# A nanobody against a DUF4399 domain

The target is a DUF4399 domain-containing protein from Betaproteobacteria: MKLLKHLLICFSLAIPTSSALAADAAADGSITITSPADGVVLKSAMGNKVDFDVHLSAKDNHVHIYVDNQKPIVYQDVGRCPCSVDLPDLTPGKHTIAVKEATSSHALTGIQSIVTVTVK

The starting nanobody has the sequence: QVQLVETGGGLVQTGGSLRLSCKASGRLSSFAAFGWFRQAPGKERDFVAKIEVAISRTTYADSVKGRFTISRDNASNMVYLLMNNLKPEDTAVYYCAATRYFSGYYDDEKDYDYWGQGTQVTVSS

Modelled complex:
């Protein structure tokens, strides 16, 4: 990515560099799920957590934590990340776990991290 | 596990004031909202007030609007209900409640996942 930014700046084609500016705007914030690992098989329905780091794109933003399409957990205590948040019980089968940045009015910003897990 | 413990209830005369306190076992910023509910003898548990943590928005039942104030102190993990100009009809067990989950309104007891044991408020004539 770093080398691509320099290459895009030096590129003489008529392709607009607005794509590089959009990538830089997205770099103002970030979310990284550190556990569970994407694709992992979890041994238990109960006691699962999501661990993540977040750099908010604006001071008053927070995160929503989704399991599948359920109502999200609203979590504002992100100044002390790395964060660890208890998940609801997960039924056997495949699940998505997503951490998404939201504004104070609960609008999603597009900054997110998503993993897929399987519960046996 | 999340625990909520209410204190500050008691006997007070009509027109008096009380401040209820709710101690949370975790940081308040890990929750979406806190609420106060009350249950008078022989009645269902009714909404009193809520505070949405992300936006600090407060909402009150019509019967307490202008008299009651919900607030919080993040440093002490405390949520408060200041009750002024109390009336006999305010006599009830008062419950602190919390949820981690997004809700449109936070004014139904089904929106809340964690409940305290309650504190009695009695307003004498």
């Amino acid at each position: 990515m770093k080398l691509l930014k320099h290459l895009l700046i030096c590129f003489s084609l008529a392709i607009p560099t607005s794509s590089a500016l959009a990538a830089d705007a997205a770099a103002d914030g970030s979310i990284t799920i550190t556990s569970p690992a994407d694709g992992v098989v979890l041994k238990s329905a109960m006691g699962n957590k999501v661990d993540f780091d977040v750099h908010l794109s604006a001071k008053d933003n927070h995160v929503h934590i989704y399991v599948d399409n359920q109502k999200p957990i609203v979590y504002q205590d992100v100044g002390r990340c790395p964060c660890s948040v208890d998940l609801p019980d997960l039924t056997p089968g495949k699940h998505t776990i997503a951490v998404k940045e939201a504004t104070s009015s609960h609008a999603l910003t597009g900054i997110q991290s998503i993993v897929t897990v399987t519960v046996k | 596990q999340v625990q909520l413990v209410e204190t500050g209830g008691g006997l007070v005369q009509t027109g008096g004031s009380l401040r209820l306190s709710c101690k949370a076992s975790g940081r308040l910023s890990s929750f979406a909202a806190f609420g106060w509910f009350r249950q008078a003898p022989g009645k269902e548990r009714d909404f009193v007030a809520k505070i949405e943590v992300a936006i600090s928005r407060t909402t009150y039942a019509d019967s307490v609007k202008g008299r009651f104030t919900i607030s919080r102190d993040n440093a002490s993990n405390m949520v408060y209900l200041l009750m002024n100009n109390l009336k006999p009809e305010d006599t009830a067990v008062y419950y602190c409640a919390a949820t981690r989950y997004f809700s449109g309104y936070y004014d139904d007891e089904k929106d809340y996942d964690y409940w305290g044991q309650g504190t009695q408020v009695t307003v004498s004539s």

The site centers on target residues P72 to D77, a stretch that passes from loop to strand to loop, with R80, D86 and several histidines nearby. The binder's CDR3 lies along P72 to V74, its CDR1 along V74 to D77, and its CDR2 against Q76 and S104. Numbering is sequential along each chain, not by an antibody scheme.

All structures and changes in binding are computed, not measured. Each candidate mutates the template, the best design so far, and is compared with it.

## CDR1 and CDR3 along the target strand

The first candidate, S29Y with F31T, is likely detrimental to binding. Binder S29 hydrogen bonds with the backbone of target Q76 and D77, whereas Y29 only grazes Y75 and D77. T31 makes a backbone hydrogen bond to Q76, which F31 hardly touched, but binder R27 loses its salt bridge to D77. Tyrosine may be too bulky for so close an approach.

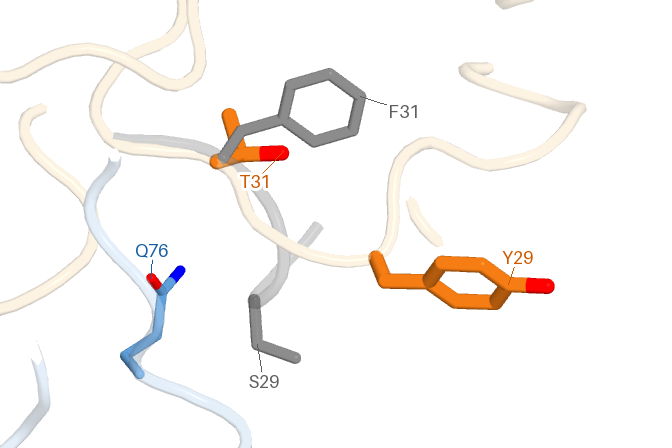
S29Y and F31T near target Q76, with the old binder laid onto the new pose, old side chains gray, new ones orange and target residues blue. The close-ups each come from a single predicted structure, whose polar contacts are dashed; the discussion ignores those that don't recur across predictions.

After F31L and Y101F, the predicted affinity is much lower. In the template, binder Y101 packs on target P72 and I73, while F31 only brushes V74 and Q76. The candidate has no reliable pose, so its contacts cannot say which mutation matters.

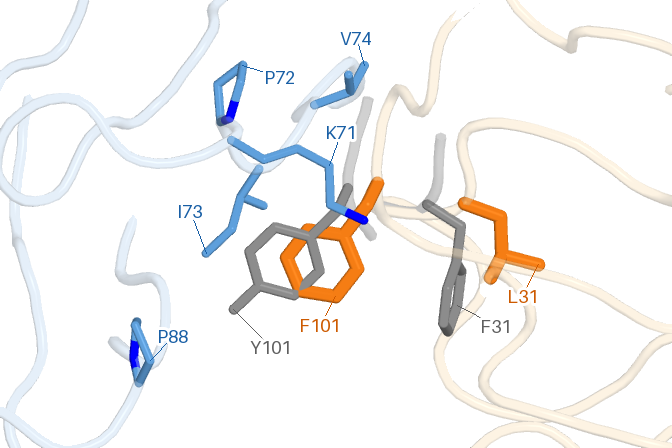
Y101F and F31L with target K71, P72, I73, V74 and P88.

Once I55S and R100K are introduced, the modelled interaction persists essentially unaltered. S55 largely gives up isoleucine's packing on target S104, while binder A54 settles against H62. K100 keeps the backbone pairing with target V74 but loses arginine's packing on I73 and its hydrogen bond to the D86 backbone. Those contacts appear dispensable, at least with another long, positive side chain in place.

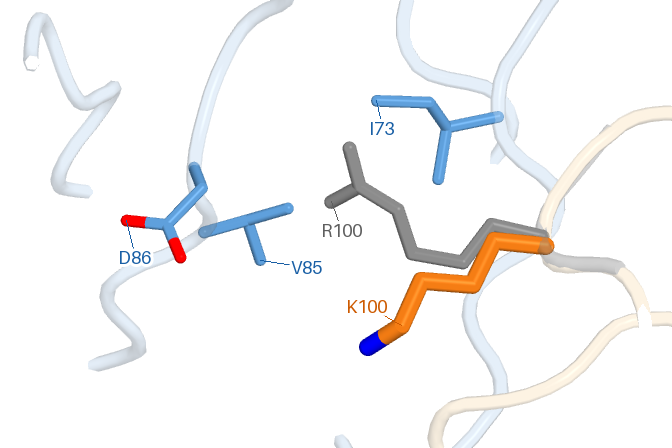
R100K with target I73, V85 and D86.

R100G with Y101W is likely very detrimental to binding. No dependable pose emerges. Glycine removes the side chain lying on target I73 and loosens the backbone that pairs with V74, while tryptophan enlarges the ring beside P72. Either could unsettle CDR3.

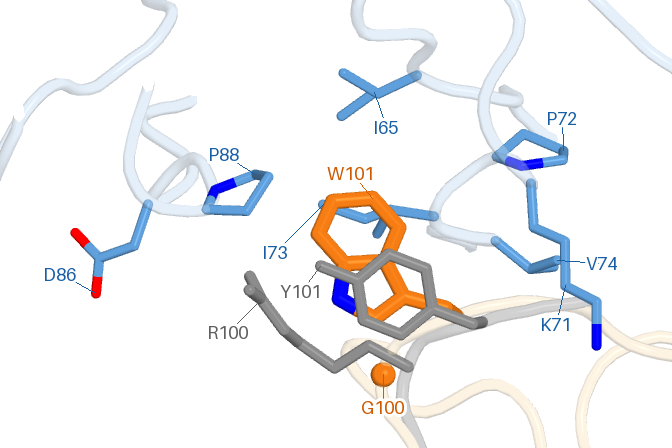
Y101W and R100G laid onto the template's pose, near target P72, I73, V74 and D86.

## Around D77 and the histidines

After R27F and A54F, the computed affinity is lower. F54 packs on target H62, Q76, S104 and H106, which alanine scarcely reached. However, F27 makes no lasting contact, so the salt bridge to D77 disappears. Binder S29 also loses its backbone bonds to Q76 and D77, although S30 gains a hydrogen bond to the Q76 backbone. The added packing seems not to compensate for a disturbed CDR1.

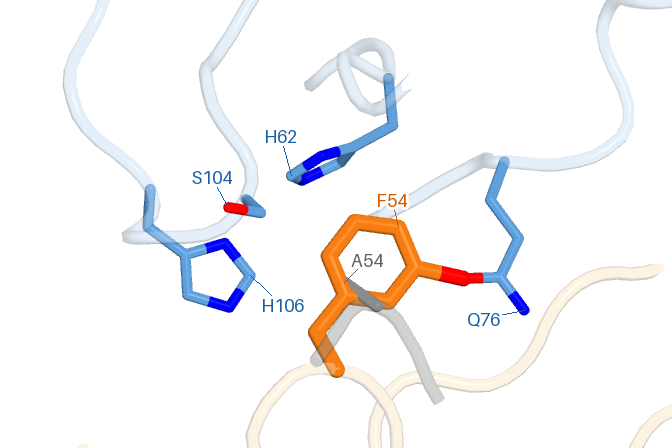
A54F with target H62, Q76, S104 and H106.

With R27Y and F102L, the predicted interaction stays about the same. Y27 still packs on target D77, giving up the salt bridge but also the like-charge approach to R80, effects that may offset each other. L102 reproduces phenylalanine's packing on P72, V74 and H106 and its backbone bond to P72, so this patch does not seem to require a ring.

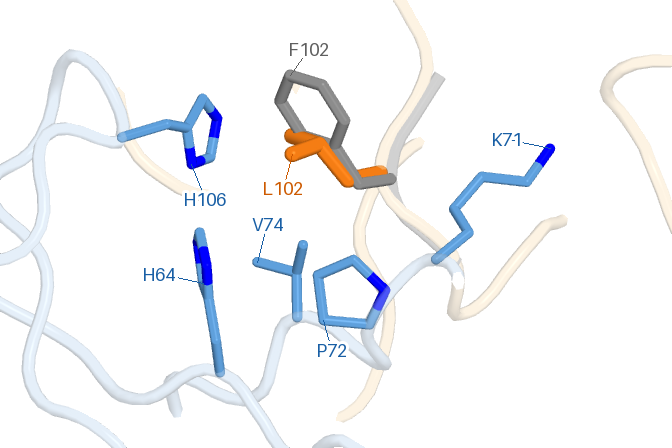
F102L with target H64, K71, P72, V74 and H106.

R27Y paired with Y101L is expected to be strongly detrimental to binding. The model finds no convincing pose. Since R27Y was tolerated in the previous candidate, suspicion falls on Y101L: branched leucine may be a poor substitute for a flat ring against target P72 and I73.

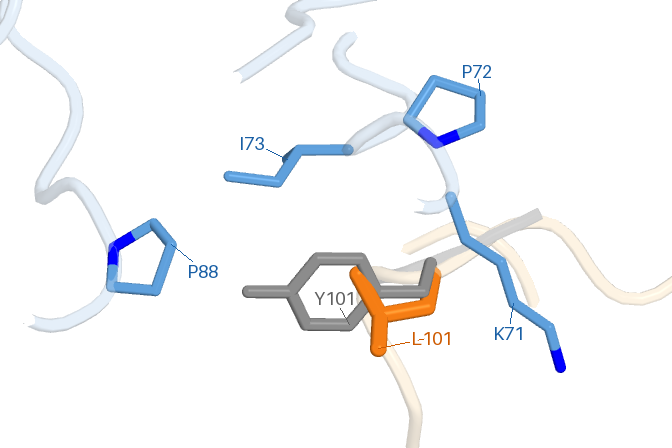
Y101L with target K71, P72, I73 and P88.

After F31S and R100I, the predicted affinity falls sharply. The pose is again uncertain. Isoleucine lacks arginine's charge and its reach toward target D86. F31 has little target contact to lose, but its ring might support the shape of CDR1.

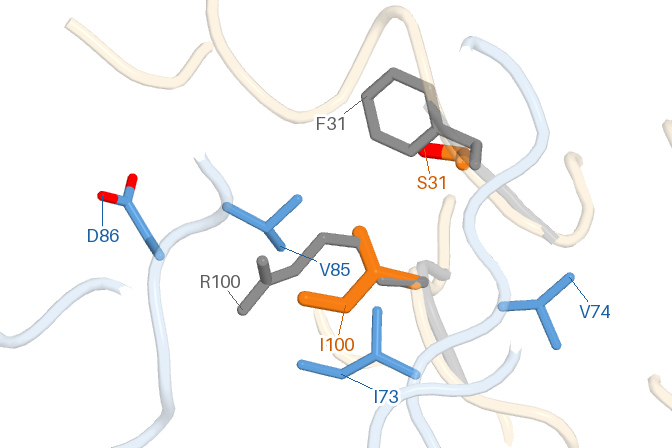
R100I and F31S with target I73, V74, V85 and D86.

## Around Q76 and V74

Once A54G and Y101F are introduced, the modelled interaction strengthens. G54 makes a backbone hydrogen bond to target Q76, perhaps because glycine lets CDR2 bend closer. F101 packs on P72 and I73 as tyrosine did, so the hydroxyl appears unnecessary. Neither mutation can be credited alone, but Y101F's presence here points to F31L as the likelier problem in their earlier pairing. This candidate becomes the template.

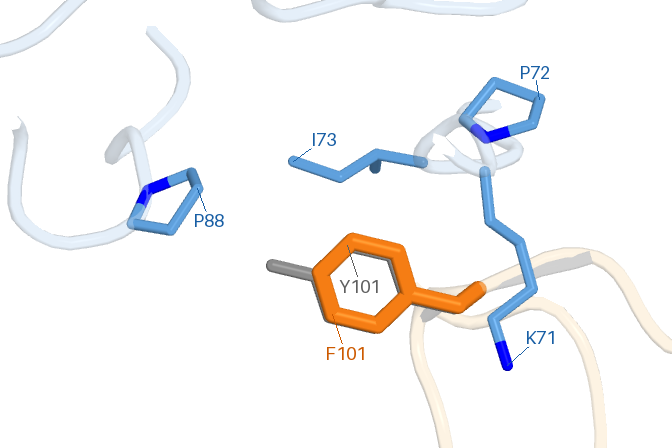
Y101F with target K71, P72, I73 and P88.

A32P with R100M is likely very harmful to binding. No pose can be trusted. Binder A32 packs on target V74, and proline would constrain the backbone there and remove its amide hydrogen. Methionine retains much of arginine's length but none of its charge.

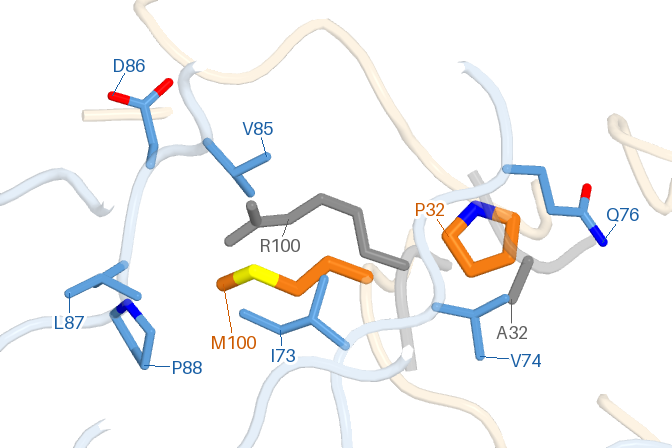
R100M and A32P near target I73, V74, Q76 and D86.

After S30I and F102M, the computed affinity is higher. Serine packed on target Y75, and the larger, nonpolar I30 reaches D77 as well. M102 keeps the backbone bond to P72 and the packing on P72, V74 and H106, and its flexible chain extends to H64. Binder F101 loses contact with P72 but stays on I73. Broader packing at either mutated position could explain the gain, and both mutations join the template.

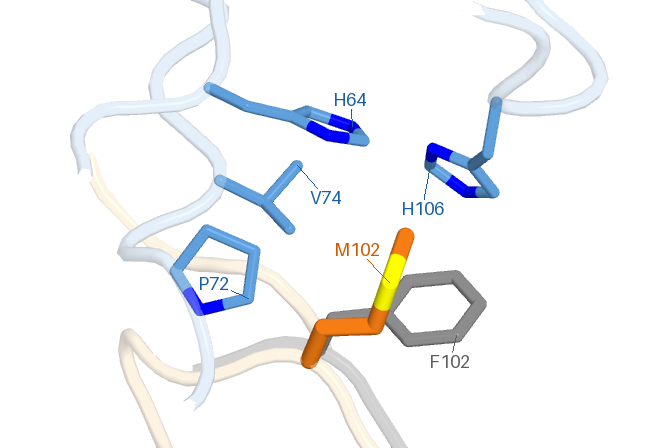
F102M with target H64, P72, V74 and H106.

## The surface from I73 to R80

Once A32L and F101L are introduced, the predicted interaction weakens greatly. There is no credible pose. Leucine may crowd target V74, where alanine fits, and leucine at binder position 101 again removes the ring from I73.

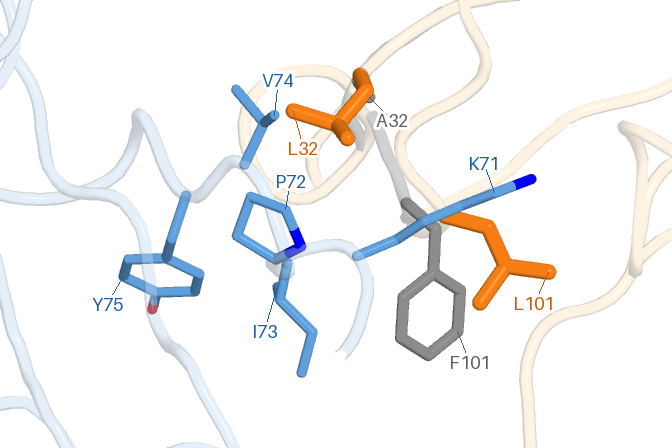
F101L and A32L laid onto the template's pose, near target P72, I73, V74 and Y75.

I30S with R100W is likely to impair binding severely. The complex cannot be modelled with confidence. Reverting to serine removes isoleucine's reach to target D77, but earlier templates held their pose with S30. The bulky, uncharged tryptophan beside I73 is therefore the more probable cause.

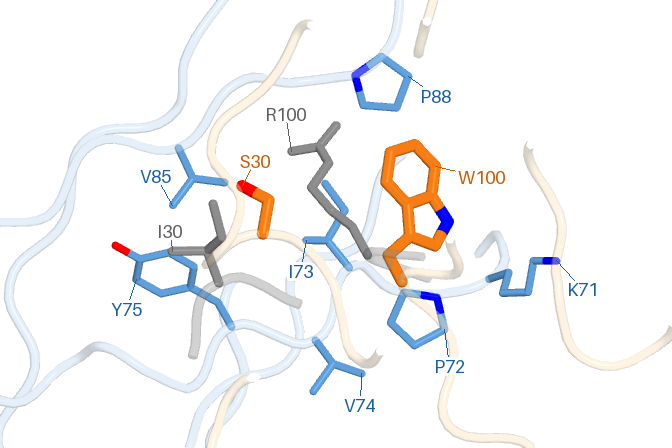
R100W and I30S near target I73, V74, Y75 and V85.

After S29E and F31V, the expected affinity is far lower. No clear pose remains. Glutamate would put a negative charge beside target D77, where serine made a hydrogen bond. Valine removes the ring from F31, whose backbone bonds to Q76 in this template.

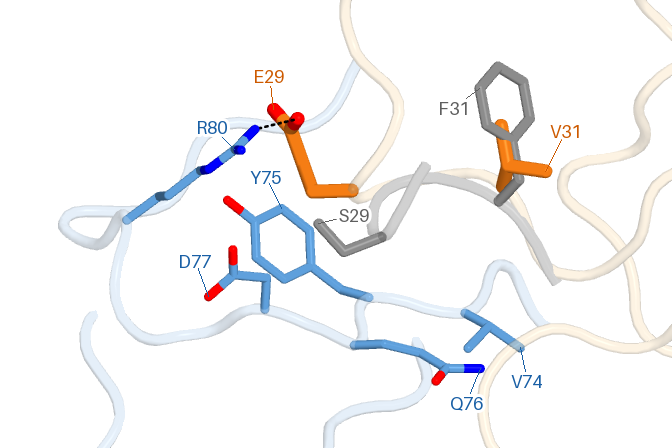
S29E and F31V with target V74, Y75, Q76, D77 and R80.

With R27E and F101W, the modelled interaction weakens substantially. The binder's placement is uncertain. E27 might attract target R80 but would repel D77, arginine's salt-bridge partner. Tryptophan at binder position 101 accompanies a large loss for the second time, suggesting it is too big for the space by I73.

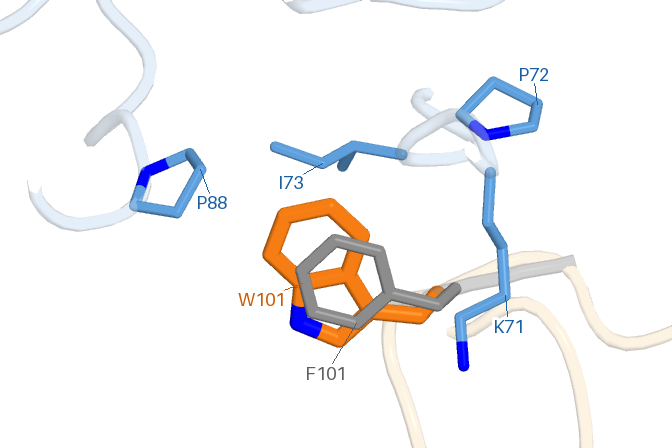
F101W with target K71, P72, I73 and P88.

## The complete interface

The best design carries S30I, A54G, Y101F and F102M. It is predicted to bind far better than the starting nanobody, with a confidently modelled interface.

Its sequence is: QVQLVETGGGLVQTGGSLRLSCKASGRLSIFAAFGWFRQAPGKERDFVAKIEVGISRTTYADSVKGRFTISRDNASNMVYLLMNNLKPEDTAVYYCAATRFMSGYYDDEKDYDYWGQGTQVTVSS

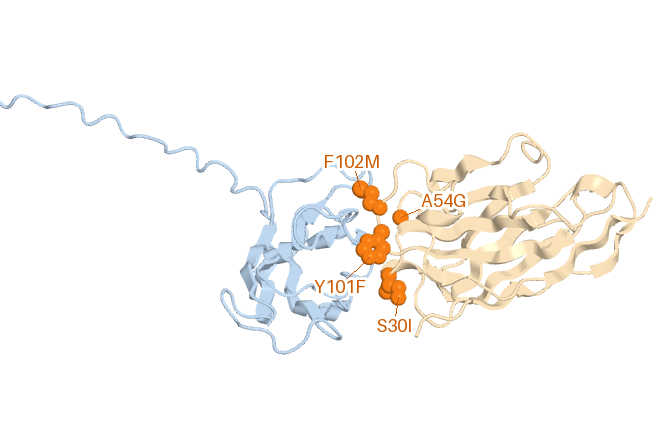
The final complex, with the target pale blue, the binder pale orange and side chains that differ from the start as orange spheres.

Because mutations came in pairs, preferences at single positions are inferences. The predictions favor a binder that pairs its backbone with the target: position 102 with P72, 100 with V74, and 29 with Q76 and D77.

In CDR3, they favor a long, positive arginine or lysine at 100 and a six-membered aromatic ring at 101, against target I73. Every candidate with an uncharged residue at 100, or leucine or tryptophan at 101, fares much worse. Position 102 suits a hydrophobic side chain, with methionine also reaching target H64.

In CDR1, they favor small residues at 29 and 32, isoleucine over target Y75 at 30, and retention of F31, since every candidate that replaces it loses ground despite its sparse contacts. Position 27 accepts arginine or tyrosine against D77. In CDR2, the best design uses glycine at 54 to bond with Q76, while 55 appears more forgiving. The predictions argue against acidic side chains near D77 and against added bulk where the two backbones come close.